Interviewer: The target is the plasmid pRiA4b Orf3-like domain-containing protein from Gammaproteobacteria.

Its sequence is: MPSRNIYQIKISLSNSKPPIWRRLLVWGDMSLPKLHLAIQIAMGWCNGHLHQFIKNDRFYGVIDDEFPDPFGDTEDETQFKLCDLIKKEKDVVLYEYDFGDSWMHKITLEKVLKPDPALTYPLCIKGKKACPPEDSGGIWGYYNMLNVIADETNEDYEEYAEWLGDAFDPEYFSVSEVNEELQNSFTKSCVVN

The starting minibinder is: NEIKERFRDIVNELIAEIRDEHPDAADDLYILIRQIMAAREEDLPPGMDFALDILEEIIEKLQ

Backbone model:
Amino acid sequence: MPSRNIYQIKISLSNSKPPIWRRLLVWGDMSLPKLHLAIQIAMGWCNGHLHQFIKNDRFYGVIDDEFPDPFGDTEDETQFKLCDLIKKEKDVVLYEYDFGDSWMHKITLEKVLKPDPALTYPLCIKGKKACPPEDSGGIWGYYNMLNVIADETNEDYEEYAEWLGDAFDPEYFSVSEVNEELQNSFTKSCVVN
Amino acid sequence: NEIKERFRDIVNELIAEIRDEHPDAADDLYILIRQIMAAREEDLPPGMDFALDILEEIIEKLQ
């Protein structure tokens, strides 16, 4: 049997300060659509917007067959695997979610590992901070929102506080919650054994 | 409109100058273009016109 490798990848939300990030163990030959789903789960988003991967000025995303671009700049992501874009430690591929808010991420290959038979992949092993809520206006809009809700005298406070609700905690992240969702999504839909 | 497009055009020129020797910096600049183009105008940093004037002078010196 050909040897398959595990990639340890760090997914960092660009321009987040302090950093918002996730560390996953994934199959190096994971398809880009499945990688997209794993990222959505790890960040806590609902996959309600378009996305793309970006490497060396090439774009990999969802192709709409009803309106093909005959000179298309976008490659069909279903034809590519993570290992087609990154192969060596420190290699980077970019991931953009929501072309309106432009949530940009760096995906950095940190390690190439042998699979552990006791583990199920994809697996989240670490992360930090909550991901910004859907539709919060990109990274700059998100931090503006946090500044507004930090000051009850701000004229926009009531509007943002009502929109955001009481439950949002910018510091919250749970590896176990992410892994429960990853197992639900990948073992039920991807059982080939 | 104009400030976002100016930013994109100038920074893309910088990316082309540095990509071969500084690919990490080129990636960072590209990310910034995407985020600036997506931002609401009221969320943009102040002083972008002035910063872009300076950047154009720097790019001319690189060429």
């Amino acid at each position: 049997m050909p040897s398959r490798n595990i990639y340890q990848i760090k997914i960092s939300l660009s321009n987040s300060k302090p950093p918002i990030w996730r560390r996953l163990l994934v199959w190096g030959d994971m398809s880009l659509p499945k990688l997209h789903l794993a990222i959505q789960i790890a960040m806590g988003w609902c996959n309600g917007h378009l996305h793309q991967f970006i490497k060396n000025d090439r774009f990999y995303g969802v192709i709409d067959d009803e309106f093909p671009d005959p000179f298309g700049d976008t490659e069909d992501e279903t034809q590519f695997k993570l290992c087609d874009l990154i192969k060596k430690e420190k290699d980077v591929v970019l991931y953009e979610y929501d072309f309106g808010d432009s949530w940009m991420h760096k995906i950095t290959l940190e390690k190439v590992l042998k699979p552990d038979p006791a583990l199920t992949y994809p697996l989240c092993i670490k992360g930090k901070k909550a991901c910004p809520p859907e539709d919060s206006g990109g990274i700059w809009g998100y931090y503006n929102m946090l500044n507004v809700i930090a000051d009850e005298t701000n004229e926009d406070y009531e509007e943002y506080a009502e929109w955001l609700g009481d439950a949002f905690d910018p510091e919250y992240f749970s590896v176990s919650e992410v892994n429960e969702e990853l197992q639900n999504s990948f073992t039920k839909s991807c059982v080939v054994n | 409109n104009e400030i976002k497009e100016r930013f994109r055009d100038i920074v893309n020129e910088l990316i082309a100058e540095i990509r071969d020797e500084h690919p990490d910096a080129a990636d960072d600049l590209y990310i910034l273009i995407r985020q600036i183009m997506a931002a609401r105008e009221e969320d943009l940093p102040p002083g972008m016109d002035f910063a872009l004037d300076i950047l154009e002078e720097i790019i001319e010196k690189l060429q």

Designer: All structures and binding outcomes here are computational estimates, and none has been measured.

Interviewer: What does F50G do in the binder's third helix?

Designer: Predicted affinity stays about the same, so the parent sequence stands. Neither Phe50 nor the glycine makes steady contact with the target, which may be why losing the ring is tolerated here.

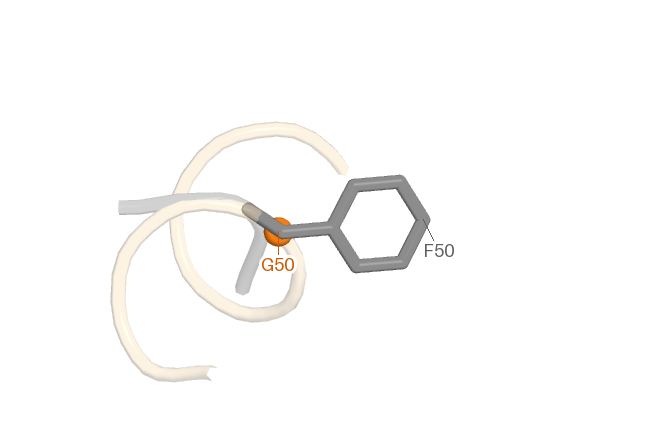
F50G, with no target residue near enough to draw; close-ups show old side chains in gray, new ones in orange and target residues in blue. Each close-up shows one of several predicted models, with close polar atoms joined by dashes; the text follows the consensus of the predictions, so the two can differ.

Interviewer: And R19Y, in the first helix?

Designer: Predicted affinity decreases. Binder Arg19 forms a salt bridge with target Asp57, which a neutral tyrosine cannot reproduce. That is a plausible cause, though the mutant cannot be placed reliably on the target.

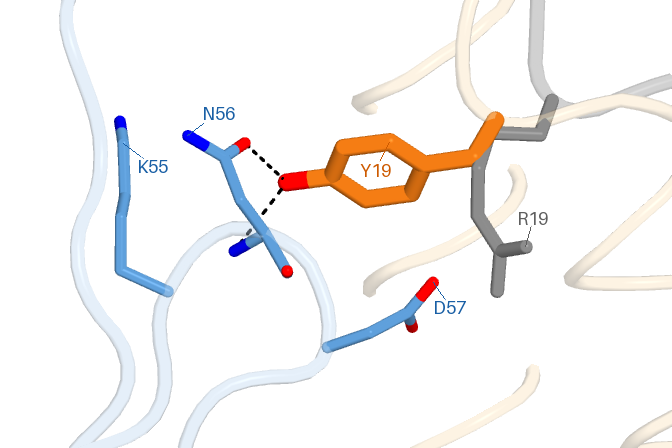
R19Y beside target Lys55, Asn56 and Asp57.

Interviewer: How does R34T fare in the second helix?

Designer: It lowers predicted affinity. Binder Arg34 pairs with the charge of target Glu96 and lies against target Met104. The mutant's position is uncertain, but threonine is uncharged and probably too short to serve either partner.

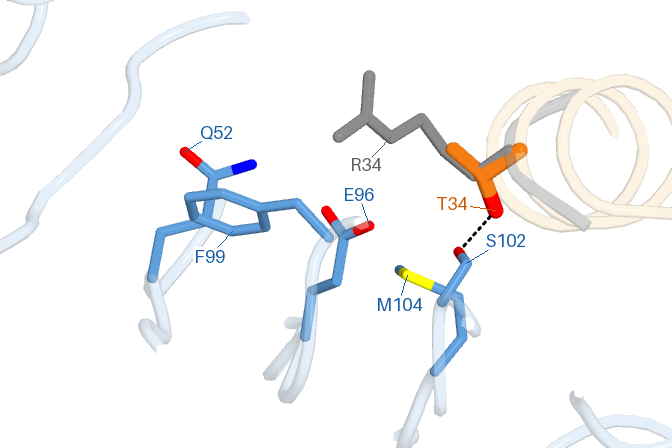
R34T with target Gln52, Glu96, Phe99, Ser102 and Met104.

Interviewer: What about Q35R, next door?

Designer: Predicted affinity falls. Binder Gln35 hydrogen-bonds to a target loop, at the Ser14 backbone and at Asn15. Arginine is longer and its side chain cannot accept hydrogen bonds, so it may fit that loop poorly, although its own contacts are unresolved.

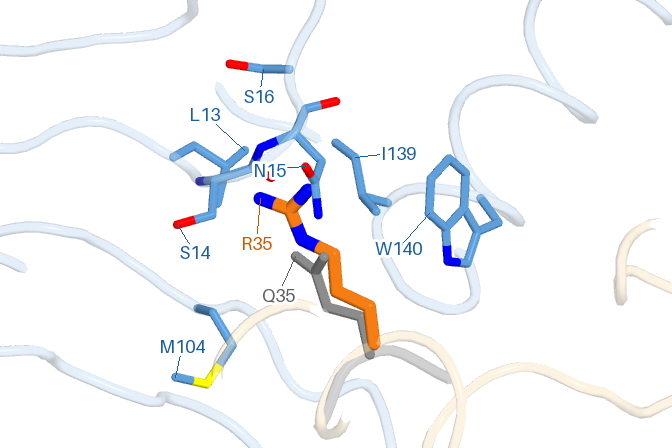
Q35R overlaid on the parent pose, near target Ser14, Asn15, Ile139 and Trp140.

Interviewer: What happens with D28Y, earlier in that helix?

Designer: There is a decrease in predicted affinity. Binder Asp28 makes a salt bridge with target Lys106, and tyrosine removes the negative charge. With no dependable structure for the mutant, that explanation remains an inference.

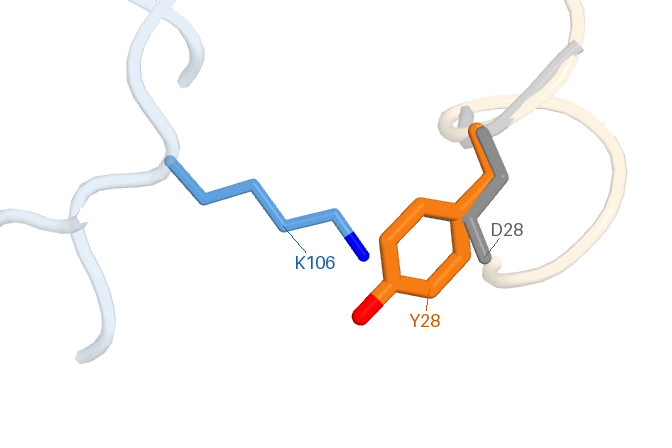
D28Y overlaid on the parent pose, beside target Lys106.

Interviewer: And A39S, in the loop after that helix?

Designer: Predicted affinity is essentially unchanged. Alanine and serine both just graze target Trp140. Binder Gln35 gains contact with that tryptophan without evident benefit, so the starting design remains the parent sequence.

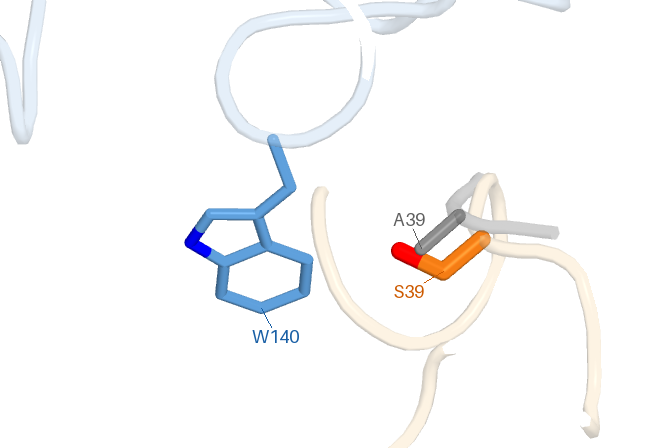
A39S beside target Trp140.

Interviewer: What does Y30F do in the second helix?

Designer: Predicted affinity increases, and this mutant becomes the parent sequence. Binder Tyr30 rests against target Ile54 and Phe59. Phenylalanine keeps both and adds target Leu94 and Met104. These partners are all nonpolar, so a ring without the hydroxyl probably settles among them more easily.

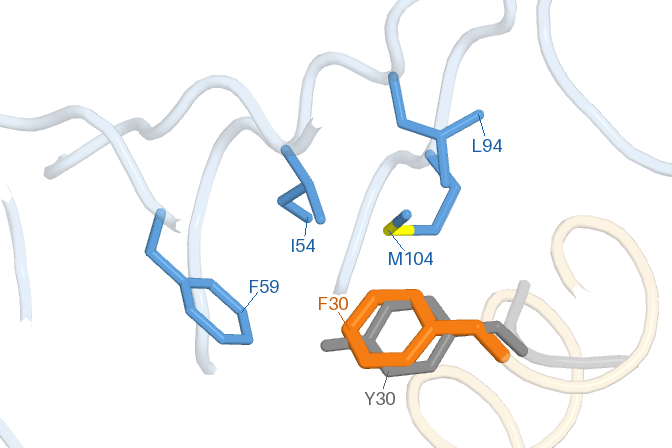
Y30F with target Ile54, Phe59, Leu94 and Met104.

Interviewer: How does R19K+F30Y compare with that?

Designer: Its predicted affinity is lower, and its placement is unreliable. Restoring the hydroxyl presumably undoes the nonpolar packing just gained. Lysine keeps the charge of binder Arg19 with less reach toward target Asp57, but its own effect cannot be separated here.

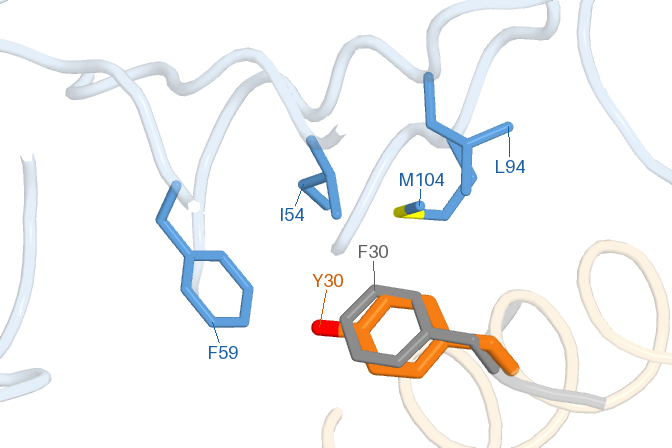
F30Y with target Ile54, Phe59, Leu94 and Met104.

Interviewer: What about L32A, in the second helix?

Designer: Predicted affinity holds level, and the mutation is not kept. Binder Leu32 only brushes target Trp140, and alanine makes no lasting contact, so that light touch seems to contribute little.

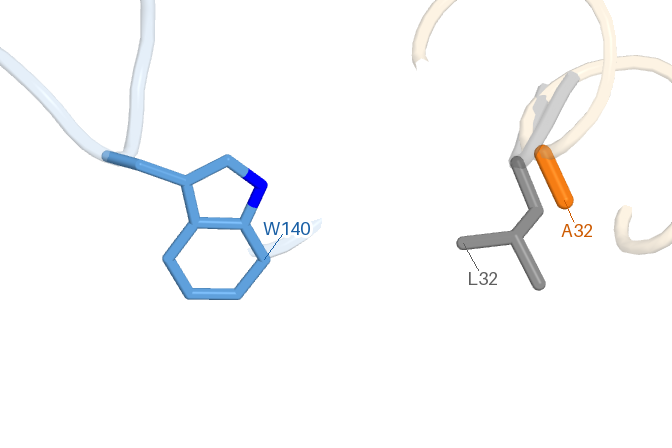
L32A beside target Trp140.

Interviewer: And F30V+Q35R?

Designer: Predicted affinity decreases sharply. Valine is probably too small to span the nonpolar patch under binder Phe30. Arginine, already unfavorable alone, replaces a glutamine that hydrogen-bonds to target Asn15 and leans on target Trp140. The new contacts are uncertain, as is each mutation's share of the loss.

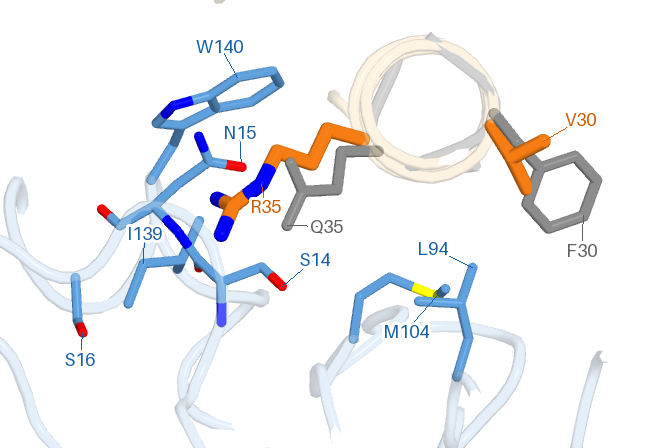
F30V+Q35R overlaid on the parent pose, near target Asn15, Leu94, Met104 and Trp140.

Interviewer: What comes of R34A+A38R, both in the second helix?

Designer: A large drop in predicted affinity. Alanine cannot replace binder Arg34's contacts with target Glu96 and Met104. Binder Ala38 skims the target loop from Phe99 to Ser102, where arginine might be crowded. No trustworthy pose emerges, and neither mutation can be blamed alone.

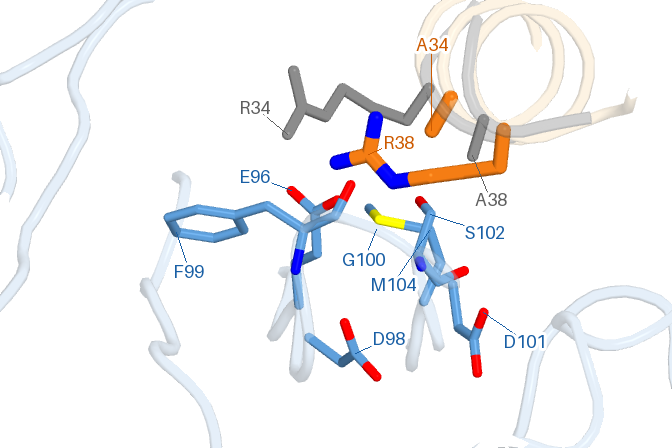
R34A+A38R overlaid on the parent pose, near target Glu96, Asp101, Ser102 and Met104.

Interviewer: What comes of R34K+G47A, in the second and third helices?

Designer: A large increase in predicted affinity, so both join Y30F in the parent sequence. Binder Lys34 keeps the salt bridge to target Glu96 and the contact with target Met104, and also packs against Glu96. Binder Ala47 meets target Trp140, whereas glycine had no steady partner. Alanine also favors helices, which may steady this segment.

Elsewhere, binder Phe50 now rests on target Trp140, binder Ile54 meets target Asn15, and binder Gln35 regains its hydrogen bond to the target's Ser14 backbone. The third helix appears more engaged, but this mutant cannot divide the credit between its mutations.

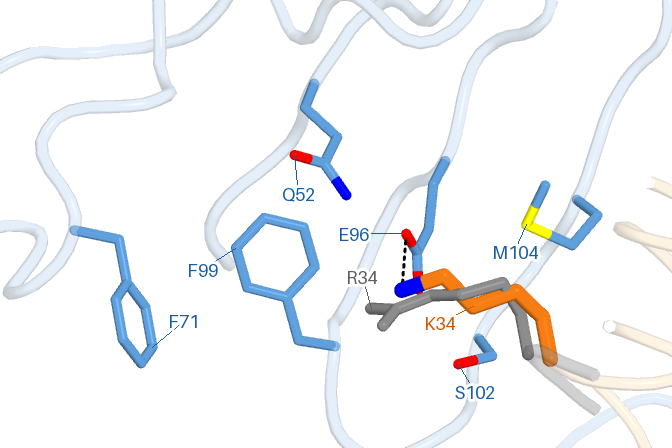
R34K with target Gln52, Phe71, Glu96 and Met104.

Interviewer: From there, what does K34R+I54V do?

Designer: Predicted affinity decreases. Arginine still engages target Glu96 and Met104, though without lysine's packing on Glu96, and valine still touches target Asn15. Binder Asp27, Gln35 and Ala38 lose their respective contacts with target Leu94, Ser14 and Asp101. Binder Phe50 gains target Ile139 and binder Glu57 pairs with target Lys17, apparently without making up for the second helix's losses.

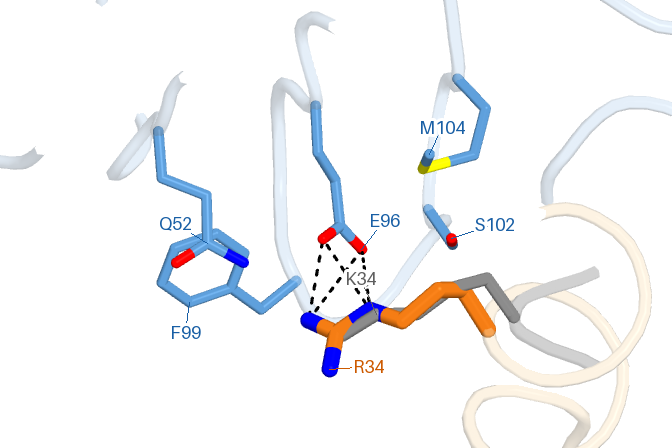
K34R with target Gln52, Glu96 and Met104.

Interviewer: And E42K, in the third helix?

Designer: Predicted affinity hardly moves, so the parent sequence stays. Binder Glu42 has no steady partner, while lysine hydrogen-bonds to target Tyr160. Such a bond may do little more than replace bonds to water.

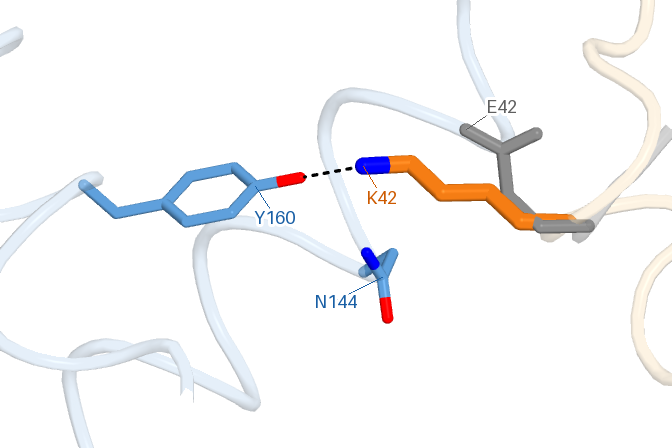
E42K near target Asn144 and Tyr160.

Interviewer: What about E42K+I54V?

Designer: Predicted affinity is again about level, and neither mutation is kept. Lysine bonds to target Tyr160, while valine loses binder Ile54's contact with target Asn15. Since I54V is tolerated here, K34R is the likelier cause of the decrease with K34R+I54V.

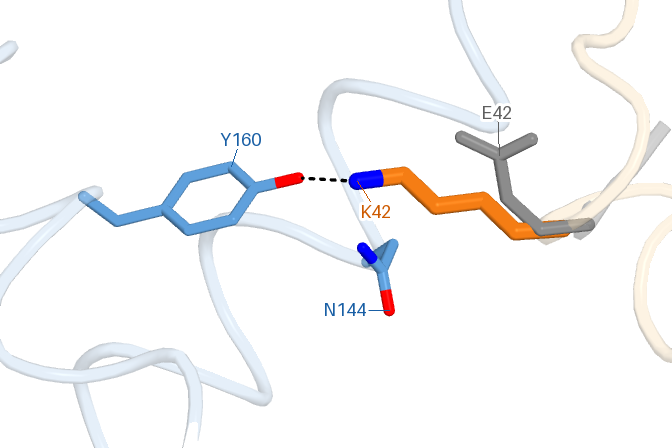
E42K in the double mutant, near target Asn144 and Tyr160.

Interviewer: How does D27E fare in the second helix?

Designer: It reduces predicted affinity. Glutamate keeps the charge and adds a methylene. Both side chains lie against target Leu94, and binder Leu32 even gains contact with target Trp140, so the contacts do not explain the decrease.

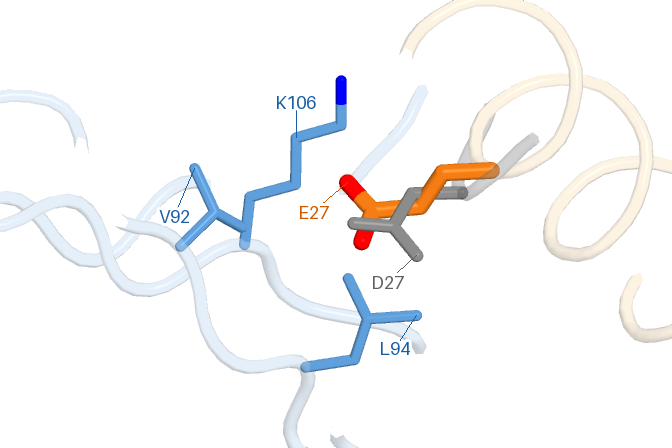
D27E with target Val92, Leu94 and Lys106.

Interviewer: And K34R+Q35T?

Designer: Predicted affinity goes down. Arginine retains the salt bridge but not the packing with target Glu96. Threonine keeps hydrogen bonds to target Asn15 and, through the backbone, Trp140, but loses the Ser14 bond and trades packing on target Ile139 and Trp140 for Met104. Binder Ile54 also leaves target Asn15. Threonine may be too short, though K34R could account for the decrease too.

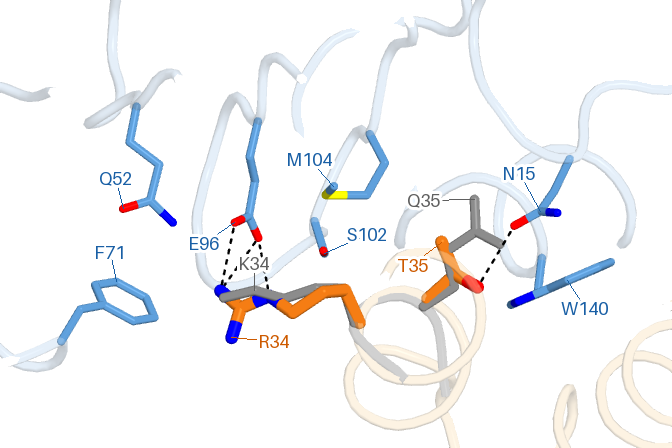
K34R+Q35T with target Asn15, Glu96, Met104 and Trp140.

Interviewer: Which design comes out best overall?

Designer: Y30F+R34K+G47A, with a confidently modelled interface and predicted affinity far above that of the starting design.

Its sequence is: NEIKERFRDIVNELIAEIRDEHPDAADDLFILIKQIMAAREEDLPPAMDFALDILEEIIEKLQ

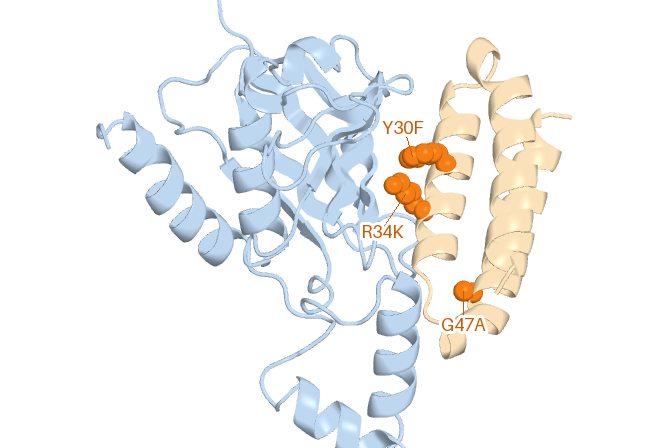
The final complex, with the target in pale blue, the binder in pale orange and the Y30F+R34K+G47A side chains as orange spheres.

Interviewer: So what does this target want from a binder?

Designer: The predictions favor an interface carried by the binder's second helix. Position 30 does best with phenylalanine against target Ile54, Phe59, Leu94 and Met104, with binder Ile31, never varied, packing alongside. Position 34 suits a long, positive side chain at target Glu96, apparently lysine more than arginine. Position 35 suits glutamine, which reaches target Ser14 and Asn15. Binder Arg19 and Asp28 supply matching charges for target Asp57 and Lys106.

In the best model, binder Asp43, Ala47 and Phe50 also gather on target Trp140, so the early tolerance of F50G may no longer hold.

The predictions disfavor tyrosine at binder positions 19, 28 and 30, threonine at 34, arginine at 35 and glutamate at 27. R19K, F30V, R34A, Q35T and A38R appear only in unfavorable pairs, so their individual costs are unknown. The mutations tried at peripheral positions 32, 39 and 42 leave predicted affinity about where it was, even when they add a contact.